Student: The target is NusB, a bacterial transcription antitermination protein, here from Kordiimonadales. The binder is a 65-residue minibinder.

Target: MAQKNKSGGARSAARLAAVQATYQLLMSEEPNAVLTIDEYKKHRLGKEIEGIEFAKADEKLFSDVVEGTWNRAEELNSLIGSSLKDGWSTDRLEKLIHAILLTGAYELSARPDVPTAVIITEYVDVTHAFCERQEASFVNGVLDKIGKTVRS

Starting binder: NEEKEELKQKLKEAIYFLFVIIGALREADDDDDDEEYKKKLKKKLKKAKKEAKKAEEKYIKVINQ

Predicted complex (target, then binder):
């Protein structure tokens, strides 16, 4: 089936925004998920900038993913670390890739209502927009392992 | 202090712009939009990635001092 559903666009926009917010939290000296979520709802989600229009984000999904990811970051980092190849640690991850993995791992762990393939495809698609194929393959492999761990 | 806050704000803006372009490009791909429009977005994306990386590096240096 073609990917034409604008309602699905709202969920995809929410996931992209959640990655962005999680990145911001990772870079913060005093991260505060509640304040960051509020900032995004008021000023970032669904806003036109430089004439670029995009789908409005599903605010409930956005809030759930950001708050849930950050509140469980220690657990999620452990899952990511266990899924990395030997010699890798989450400390060595580029911050944007780290944010993608954290949010993807959260959804796999906390959103059984969303099919595994949908979650992985969404976060791999985010990675493709950022990065080259190597990084997308890496994200796919890590999230696949996490999904098998938490969703068997 | 003021330099750290300025760099932090510049990083936030660079990242926001980067993510807006990514969102628009993903939406354009889903809608089979004009190839010329998608090409313009991809060019903007390359620049936005460089600016976001540069802003990130500057901010990290300041907070690690």
């Amino acid at each position: 089936m073609a990917q034409k559903n604008k309602s699905g666009g709202a969920r995809s926009a929410a996931r992209l925004a959640a990655v962005q917010a999680t990145y911001q939290l990772l870079m913060s000296e005093e991260p505060n998920a509640v304040l960051t979520i509020d900032e995004y709802k008021k000023h970032r989600l669904g806003k036109e900038i430089e004439g670029i229009e995009f789908a409005k984000a599903d605010e409930k999904l956005f809030s759930d993913v950001v708050e849930g990811t950050w509140n469980r970051a220690e657990e999620l980092n452990s899952l990511i670390g266990s899924s990395l190849k030997d010699g890798w640690s989450t400390d060595r991850l580029e911050k944007l890739i780290h944010a993608i993995l954290l949010t993807g791992a959260y959804e796999l762990s906390a959103r059984p209502d969303v099919p595994t393939a949908v979650i992985i495809t969404e976060y791999v698609d985010v990675t493709h927009a950022f990065c080259e194929r190597q990084e997308a393959s890496f994200v796919n492999g890590v999230l696949d392992k996490i999904g098998k761990t938490v969703r068997s | 202090n003021e330099e750290k806050e300025e760099l932090k704000q510049k990083l936030k803006e660079a990242i926001y712009f980067l993510f807006v372009i990514i969102g628009a490009l993903r939406e354009a791909d889903d809608d089979d939009d004009d190839e010329e429009y998608k090409k313009k977005l991809k060019k903007k994306l390359k620049k936005a990635k460089k600016e976001a990386k540069k802003a990130e590096e500057k901010y990290i240096k300041v907070i690690n001092q």

What is the site like?

Tutor: It combines helical surfaces, including the target's L16, Y23, M27 and F130, with a loop carrying I49, I52 and F54. The binder's first helix makes most of the contact. All structures and outcomes here come from a computational model, so they are plausible but untested. Each candidate adds binder mutations to the template, the best design so far.

Student: Explain what F19I does to binding.

Tutor: It impairs predicted binding, so the template stands. The binder's F19 nestles among the target's L16, V19, Q20, L96 and F130. Isoleucine loses V19 and L96, probably because it is too short to fill this largely hydrophobic pocket.

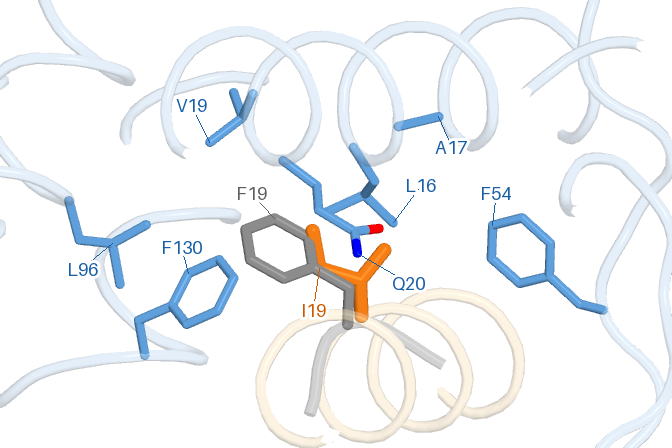
F19I near the target's L16, V19, L96 and F130, with the old side chain gray, the new one orange and target residues blue. Dashes in these pictures mark polar contacts in a single prediction; a bond that most other predictions lack is treated as absent in the text.

Student: Is binding lost with F17Y and E56Y?

Tutor: Yes, predicted binding declines, and both are dropped. The binder's F17 lies against the target's I49 and E50, while its E56 hydrogen-bonds to Y23 and touches M27. The double mutant cannot be placed reliably, so contacts cannot explain the decline.

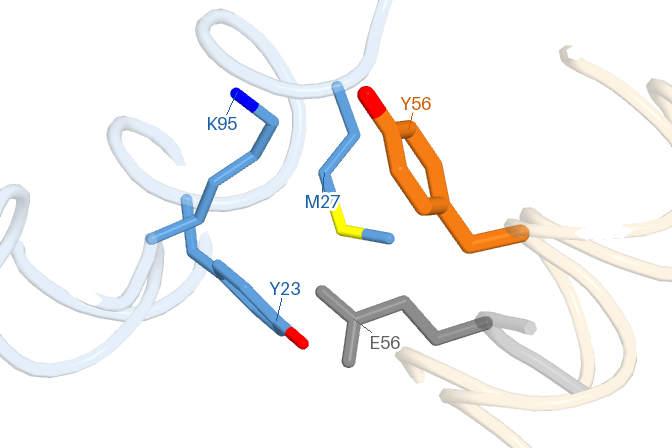
E56Y near the target's Y23, M27 and K95.

Student: Does L18F sacrifice binding strength?

Tutor: No, predicted strength is roughly preserved, and the template keeps leucine. Both side chains rest on the target's F130, so the ring apparently adds little.

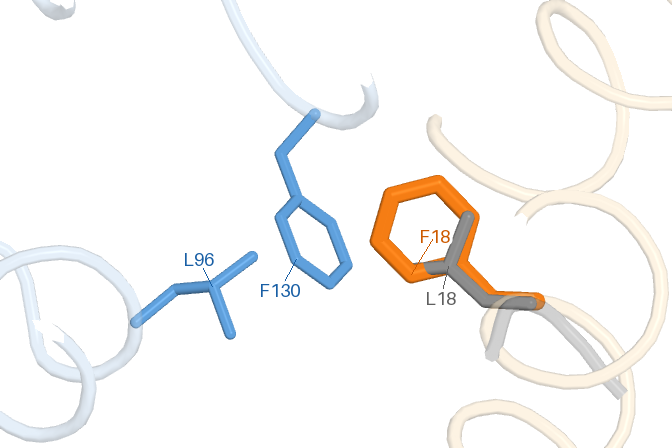
L18F near the target's L96 and F130.

Student: What's the effect of K12L with I15V?

Tutor: Positive, as predicted binding goes, and this becomes the template. The binder's K12 forms a salt bridge with the target's E39 but sits near the like-charged R44. Leucine gives up both while still touching Q24, and valine keeps isoleucine's contact with the target's Y23. Relief of repulsion may help, though neither mutation appears alone.

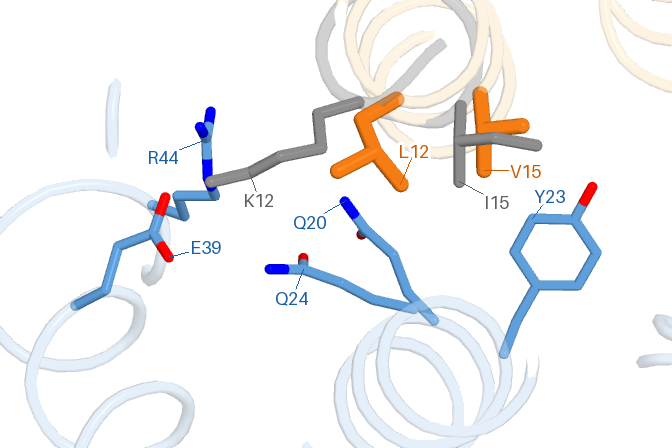
K12L and I15V near the target's Y23, Q24, E39 and R44.

Student: I'd like to learn whether L11Y with R26S keeps, gains or loses binding.

Tutor: It is likely to lose a great deal, so both are discarded. Tyrosine keeps leucine's contact with the target's M27 and hydrogen-bonds to Y23, but the binder's E56 loses its own bond to Y23, and its Y59 loses one to M27's backbone. Serine gives up arginine's faint contacts around the target's V126. Either mutation could be responsible.

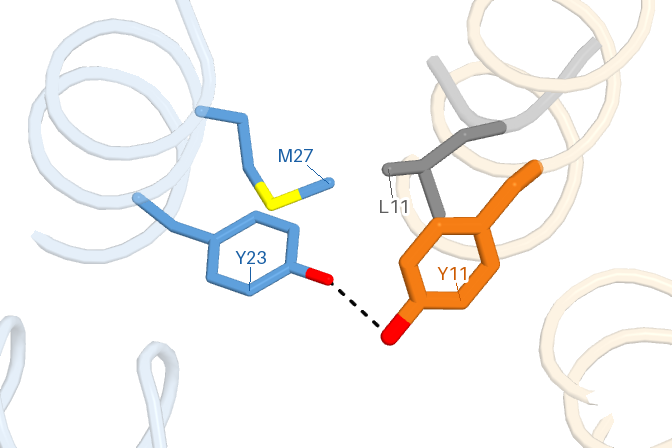
L11Y near the target's Y23 and M27.

Student: Explain what V20L does.

Tutor: It leaves predicted binding about unchanged, so valine stays. Both meet the target's I49, I52 and F54, a hydrophobic patch that seems to accommodate leucine without rewarding it.

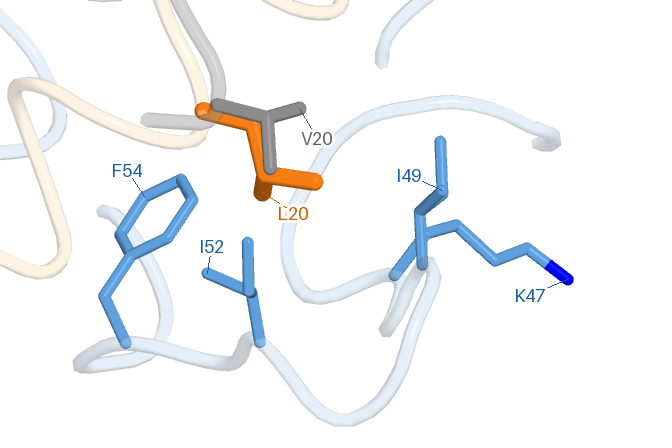
V20L near the target's I49, I52 and F54.

Student: Is binding lost with R26I?

Tutor: Yes, modelled binding falls, and the template stays. Arginine grazes the target's S12, L16, E122 and V126, whereas isoleucine finds no stable partner, perhaps for lack of reach. The binder's K49 also loses its hydrogen bond to the backbone of the target's A129.

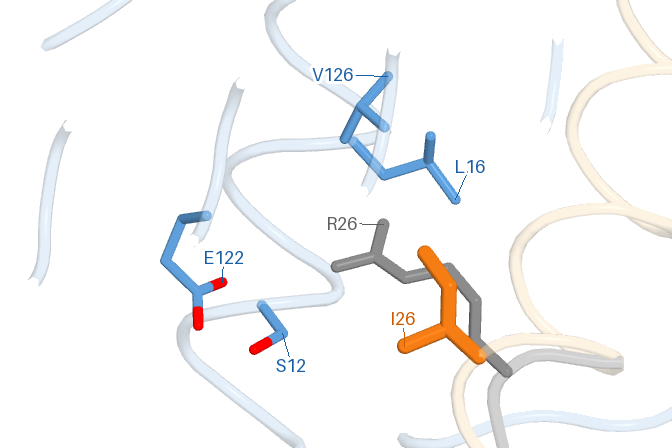
R26I near the target's S12, L16, E122 and V126.

Student: Do F19L and E27D sacrifice strength?

Tutor: Yes, predicted strength drops sharply, and neither is kept. Aspartate retains glutamate's contacts with the target's F54 and A55, including a backbone hydrogen bond. Leucine loses the target's V19, L96 and F130. Given F19I, I suspect the missing ring, though aspartate may contribute.

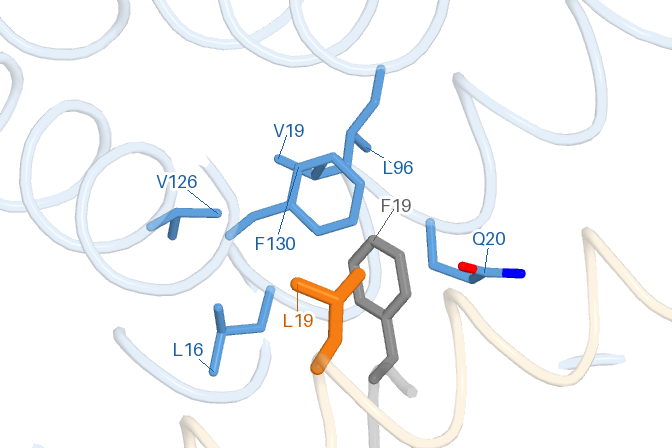
F19L near the target's L16, V19, L96 and F130.

Student: What's the verdict on G23M with K53T?

Tutor: Negative, and heavily so in the prediction, leaving the template as it is. Glycine only brushes the target's L16 and F54, while methionine presses against both and A13, possibly crowding a close approach. Threonine removes lysine's salt bridge with the target's E94. Their effects cannot be separated.

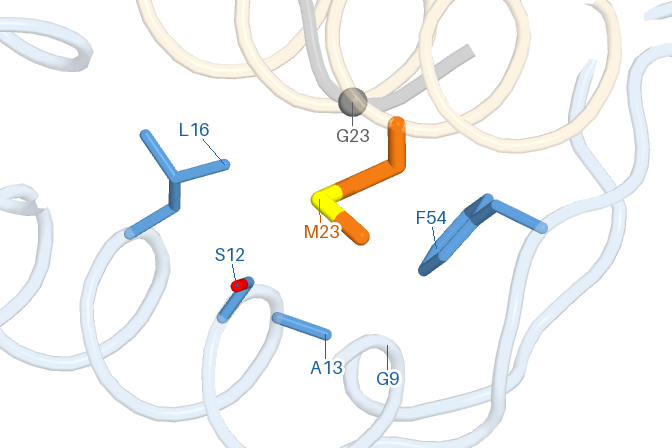
G23M near the target's A13, L16 and F54.

Student: Should I expect L41I with E56H to keep, gain or lose binding?

Tutor: Expect a large loss, so neither carries forward. Isoleucine drops leucine's slight contact with the target's I52, and histidine drops glutamate's hydrogen bond to the target's Y23. Neither finds a lasting replacement, but the cause of so large a fall is uncertain.

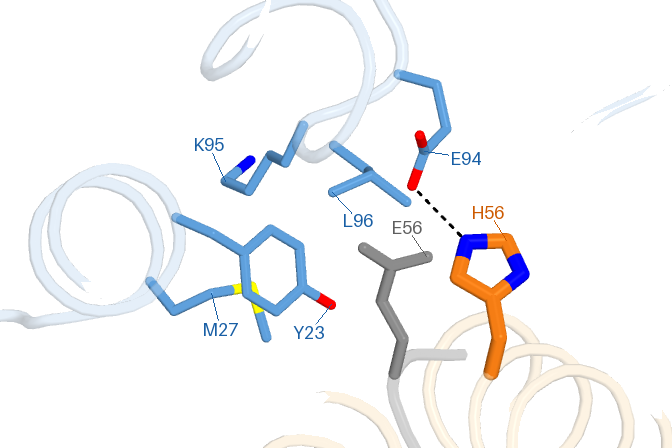
E56H near the target's Y23, M27 and E94.

Student: Explain what L18S and K49R do together.

Tutor: They severely impair predicted binding and are set aside. Serine still touches the target's F130, but offers that ring much less nonpolar surface than leucine. Arginine trades lysine's hydrogen bond to the backbone of the target's A129 for a salt bridge with E94. Either change might be costly.

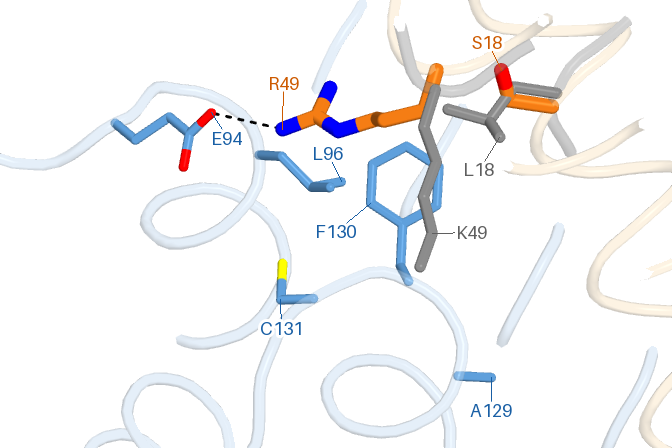
K49R and L18S near the target's E94, A129 and F130.

Student: Is binding lost with R26W?

Tutor: No, the model predicts a gain, and this is the new template. Where arginine only skims the surface, tryptophan settles against the target's S12, L16, D125 and V126. Its broad, rigid ring plausibly covers this patch better. The gain comes although the binder's E56 and Y59 lose their hydrogen bonds to the target.

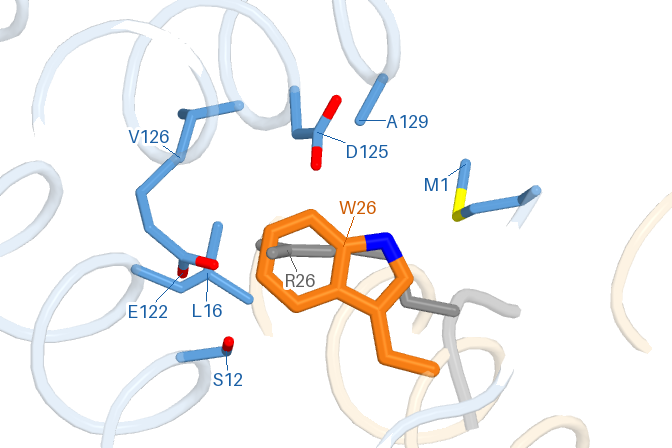
R26W near the target's S12, L16, D125 and V126.

Student: Does V20I sacrifice strength?

Tutor: Yes, predicted strength suffers, so valine remains. Isoleucine touches the same target residues, I49, I52 and F54, so the contacts don't explain it. Since leucine is tolerated on the earlier template, shape may matter more than size.

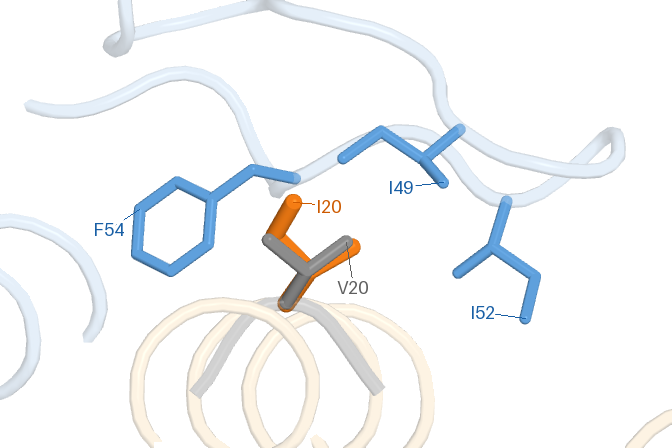
V20I near the target's I49, I52 and F54.

Student: How does D32N affect binding?

Tutor: Neutral, by prediction, and the template is unchanged. Neither side chain holds onto the target from this binder loop, so the charge probably matters little.

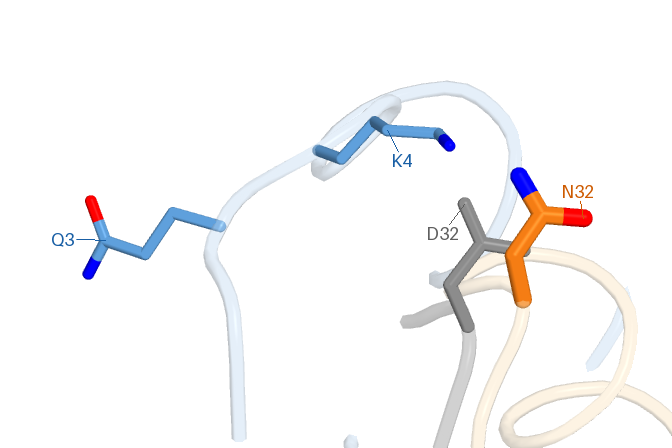
D32N with the target's Q3 and K4.

Student: Please tell me whether V15A with K49Y keeps, gains or loses binding.

Tutor: It likely loses binding, and both are left behind. Alanine hardly reaches the target's Y23, which valine rests on. Tyrosine hydrogen-bonds to the backbone of the target's F130, but gives up lysine's bond to A129 and its packing against F130. Looser packing at either position could account for it.

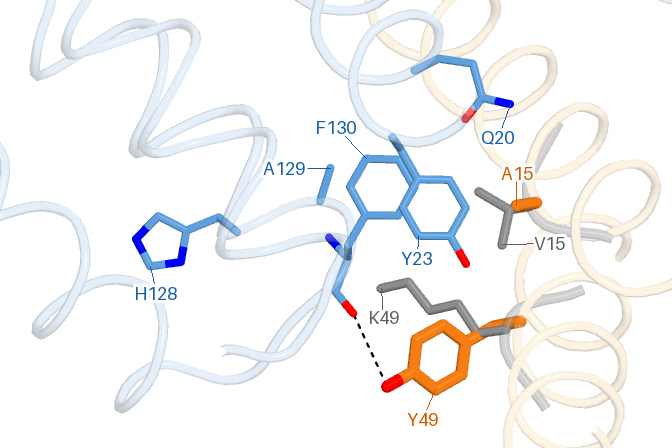
K49Y and V15A near the target's Y23, A129 and F130.

Student: Explain what W26G does.

Tutor: It greatly weakens predicted binding, so tryptophan stays. Glycine loses the ring's contacts with the target's S12, L16, D125 and V126, and may also destabilize the binder's helix. This supports the idea that the patch needs a large side chain.

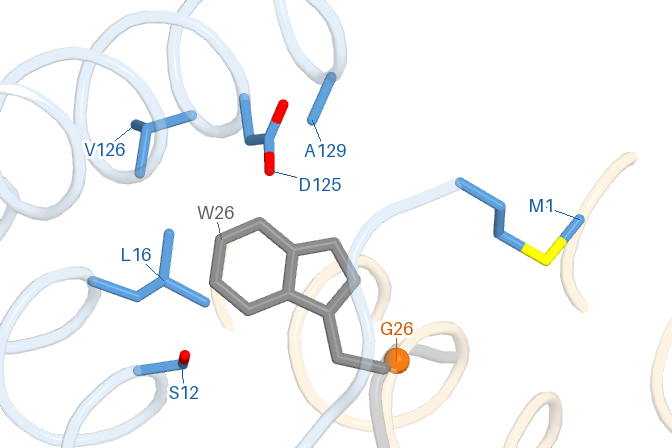
W26G near the target's S12, L16, D125 and V126.

Student: Is binding lost with Y16L and E56F?

Tutor: No, predicted binding improves, and the pair joins the template. The binder's Y16 touches the target's Q20, R44 and I49, whereas leucine packs against Q20 and Q24, with a backbone hydrogen bond to Q20. Phenylalanine makes no persistent contact, but removes a negative charge near the target's E94. Better fit, less repulsion or both could explain the gain.

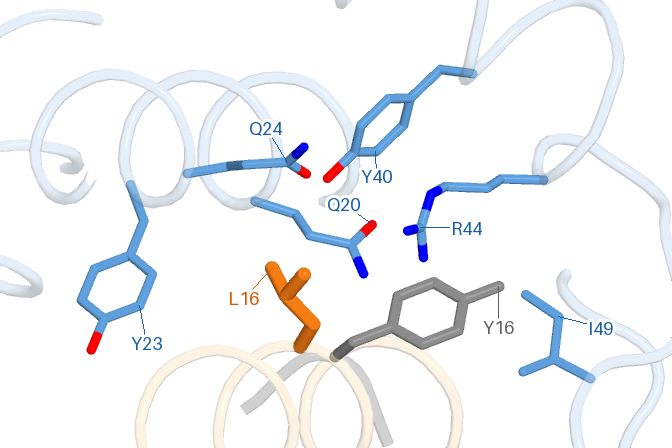
Y16L near the target's Q20, Q24, R44 and I49.

Student: Do E5R and F56K sacrifice strength?

Tutor: No, predicted strength is about the same, so the template holds. Arginine turns repulsion from the target's E29 into a salt bridge, and lysine pairs with the target's E94 where phenylalanine has no partner. However, the binder's K8 loses its own bridge to E29, perhaps offsetting any benefit.

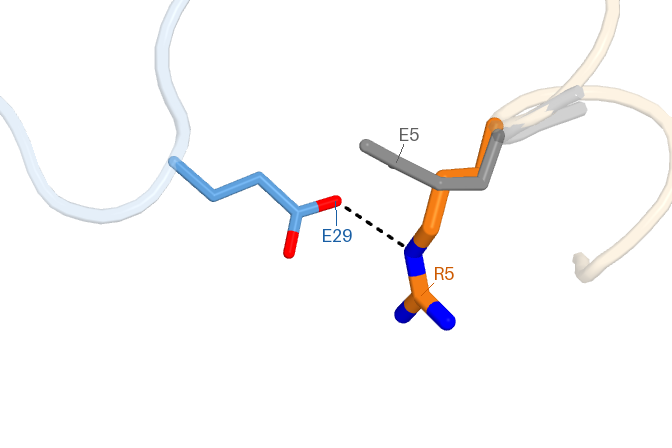
E5R near the target's E29.

Student: Which design is best overall?

Tutor: The one carrying K12L, I15V, Y16L, R26W and E56F. It is predicted to bind far better than the start, with a confidently modelled interface.

Final binder: NEEKEELKQKLLEAVLFLFVIIGALWEADDDDDDEEYKKKLKKKLKKAKKEAKKAFEKYIKVINQ

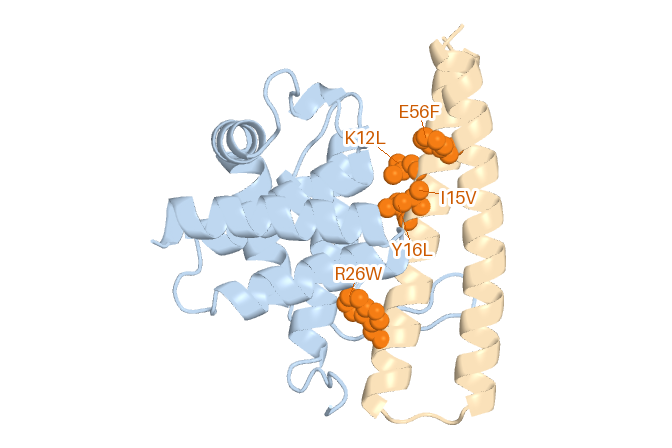
The final complex, with the target pale blue, the binder pale orange and side chains that differ from the start as orange spheres.

Student: What does this target want from a binder?

Tutor: The predictions favor broad nonpolar contact along the first helix. Aromatic rings lead, with the binder's F19 in the pocket by the target's V19, L96 and F130, and its W26 against the target's S12, L16, D125 and V126. The binder also does well with leucine or phenylalanine at 18, against the target's F130, and valine or leucine at 20, against the target's loop.

Paired mutations give less certain support for binder leucines at 12 and 16 near the target's Q24, valine at 15 on the target's Y23, glycine at 23, and lysine at 49, bonded to the backbone of the target's A129.

The predictions argue against smaller side chains at binder positions 19 and 26, isoleucine at 20, and probably serine at 18 or alanine at 15. They also caution against relying on added salt bridges, which bring no net predicted gain in these candidates.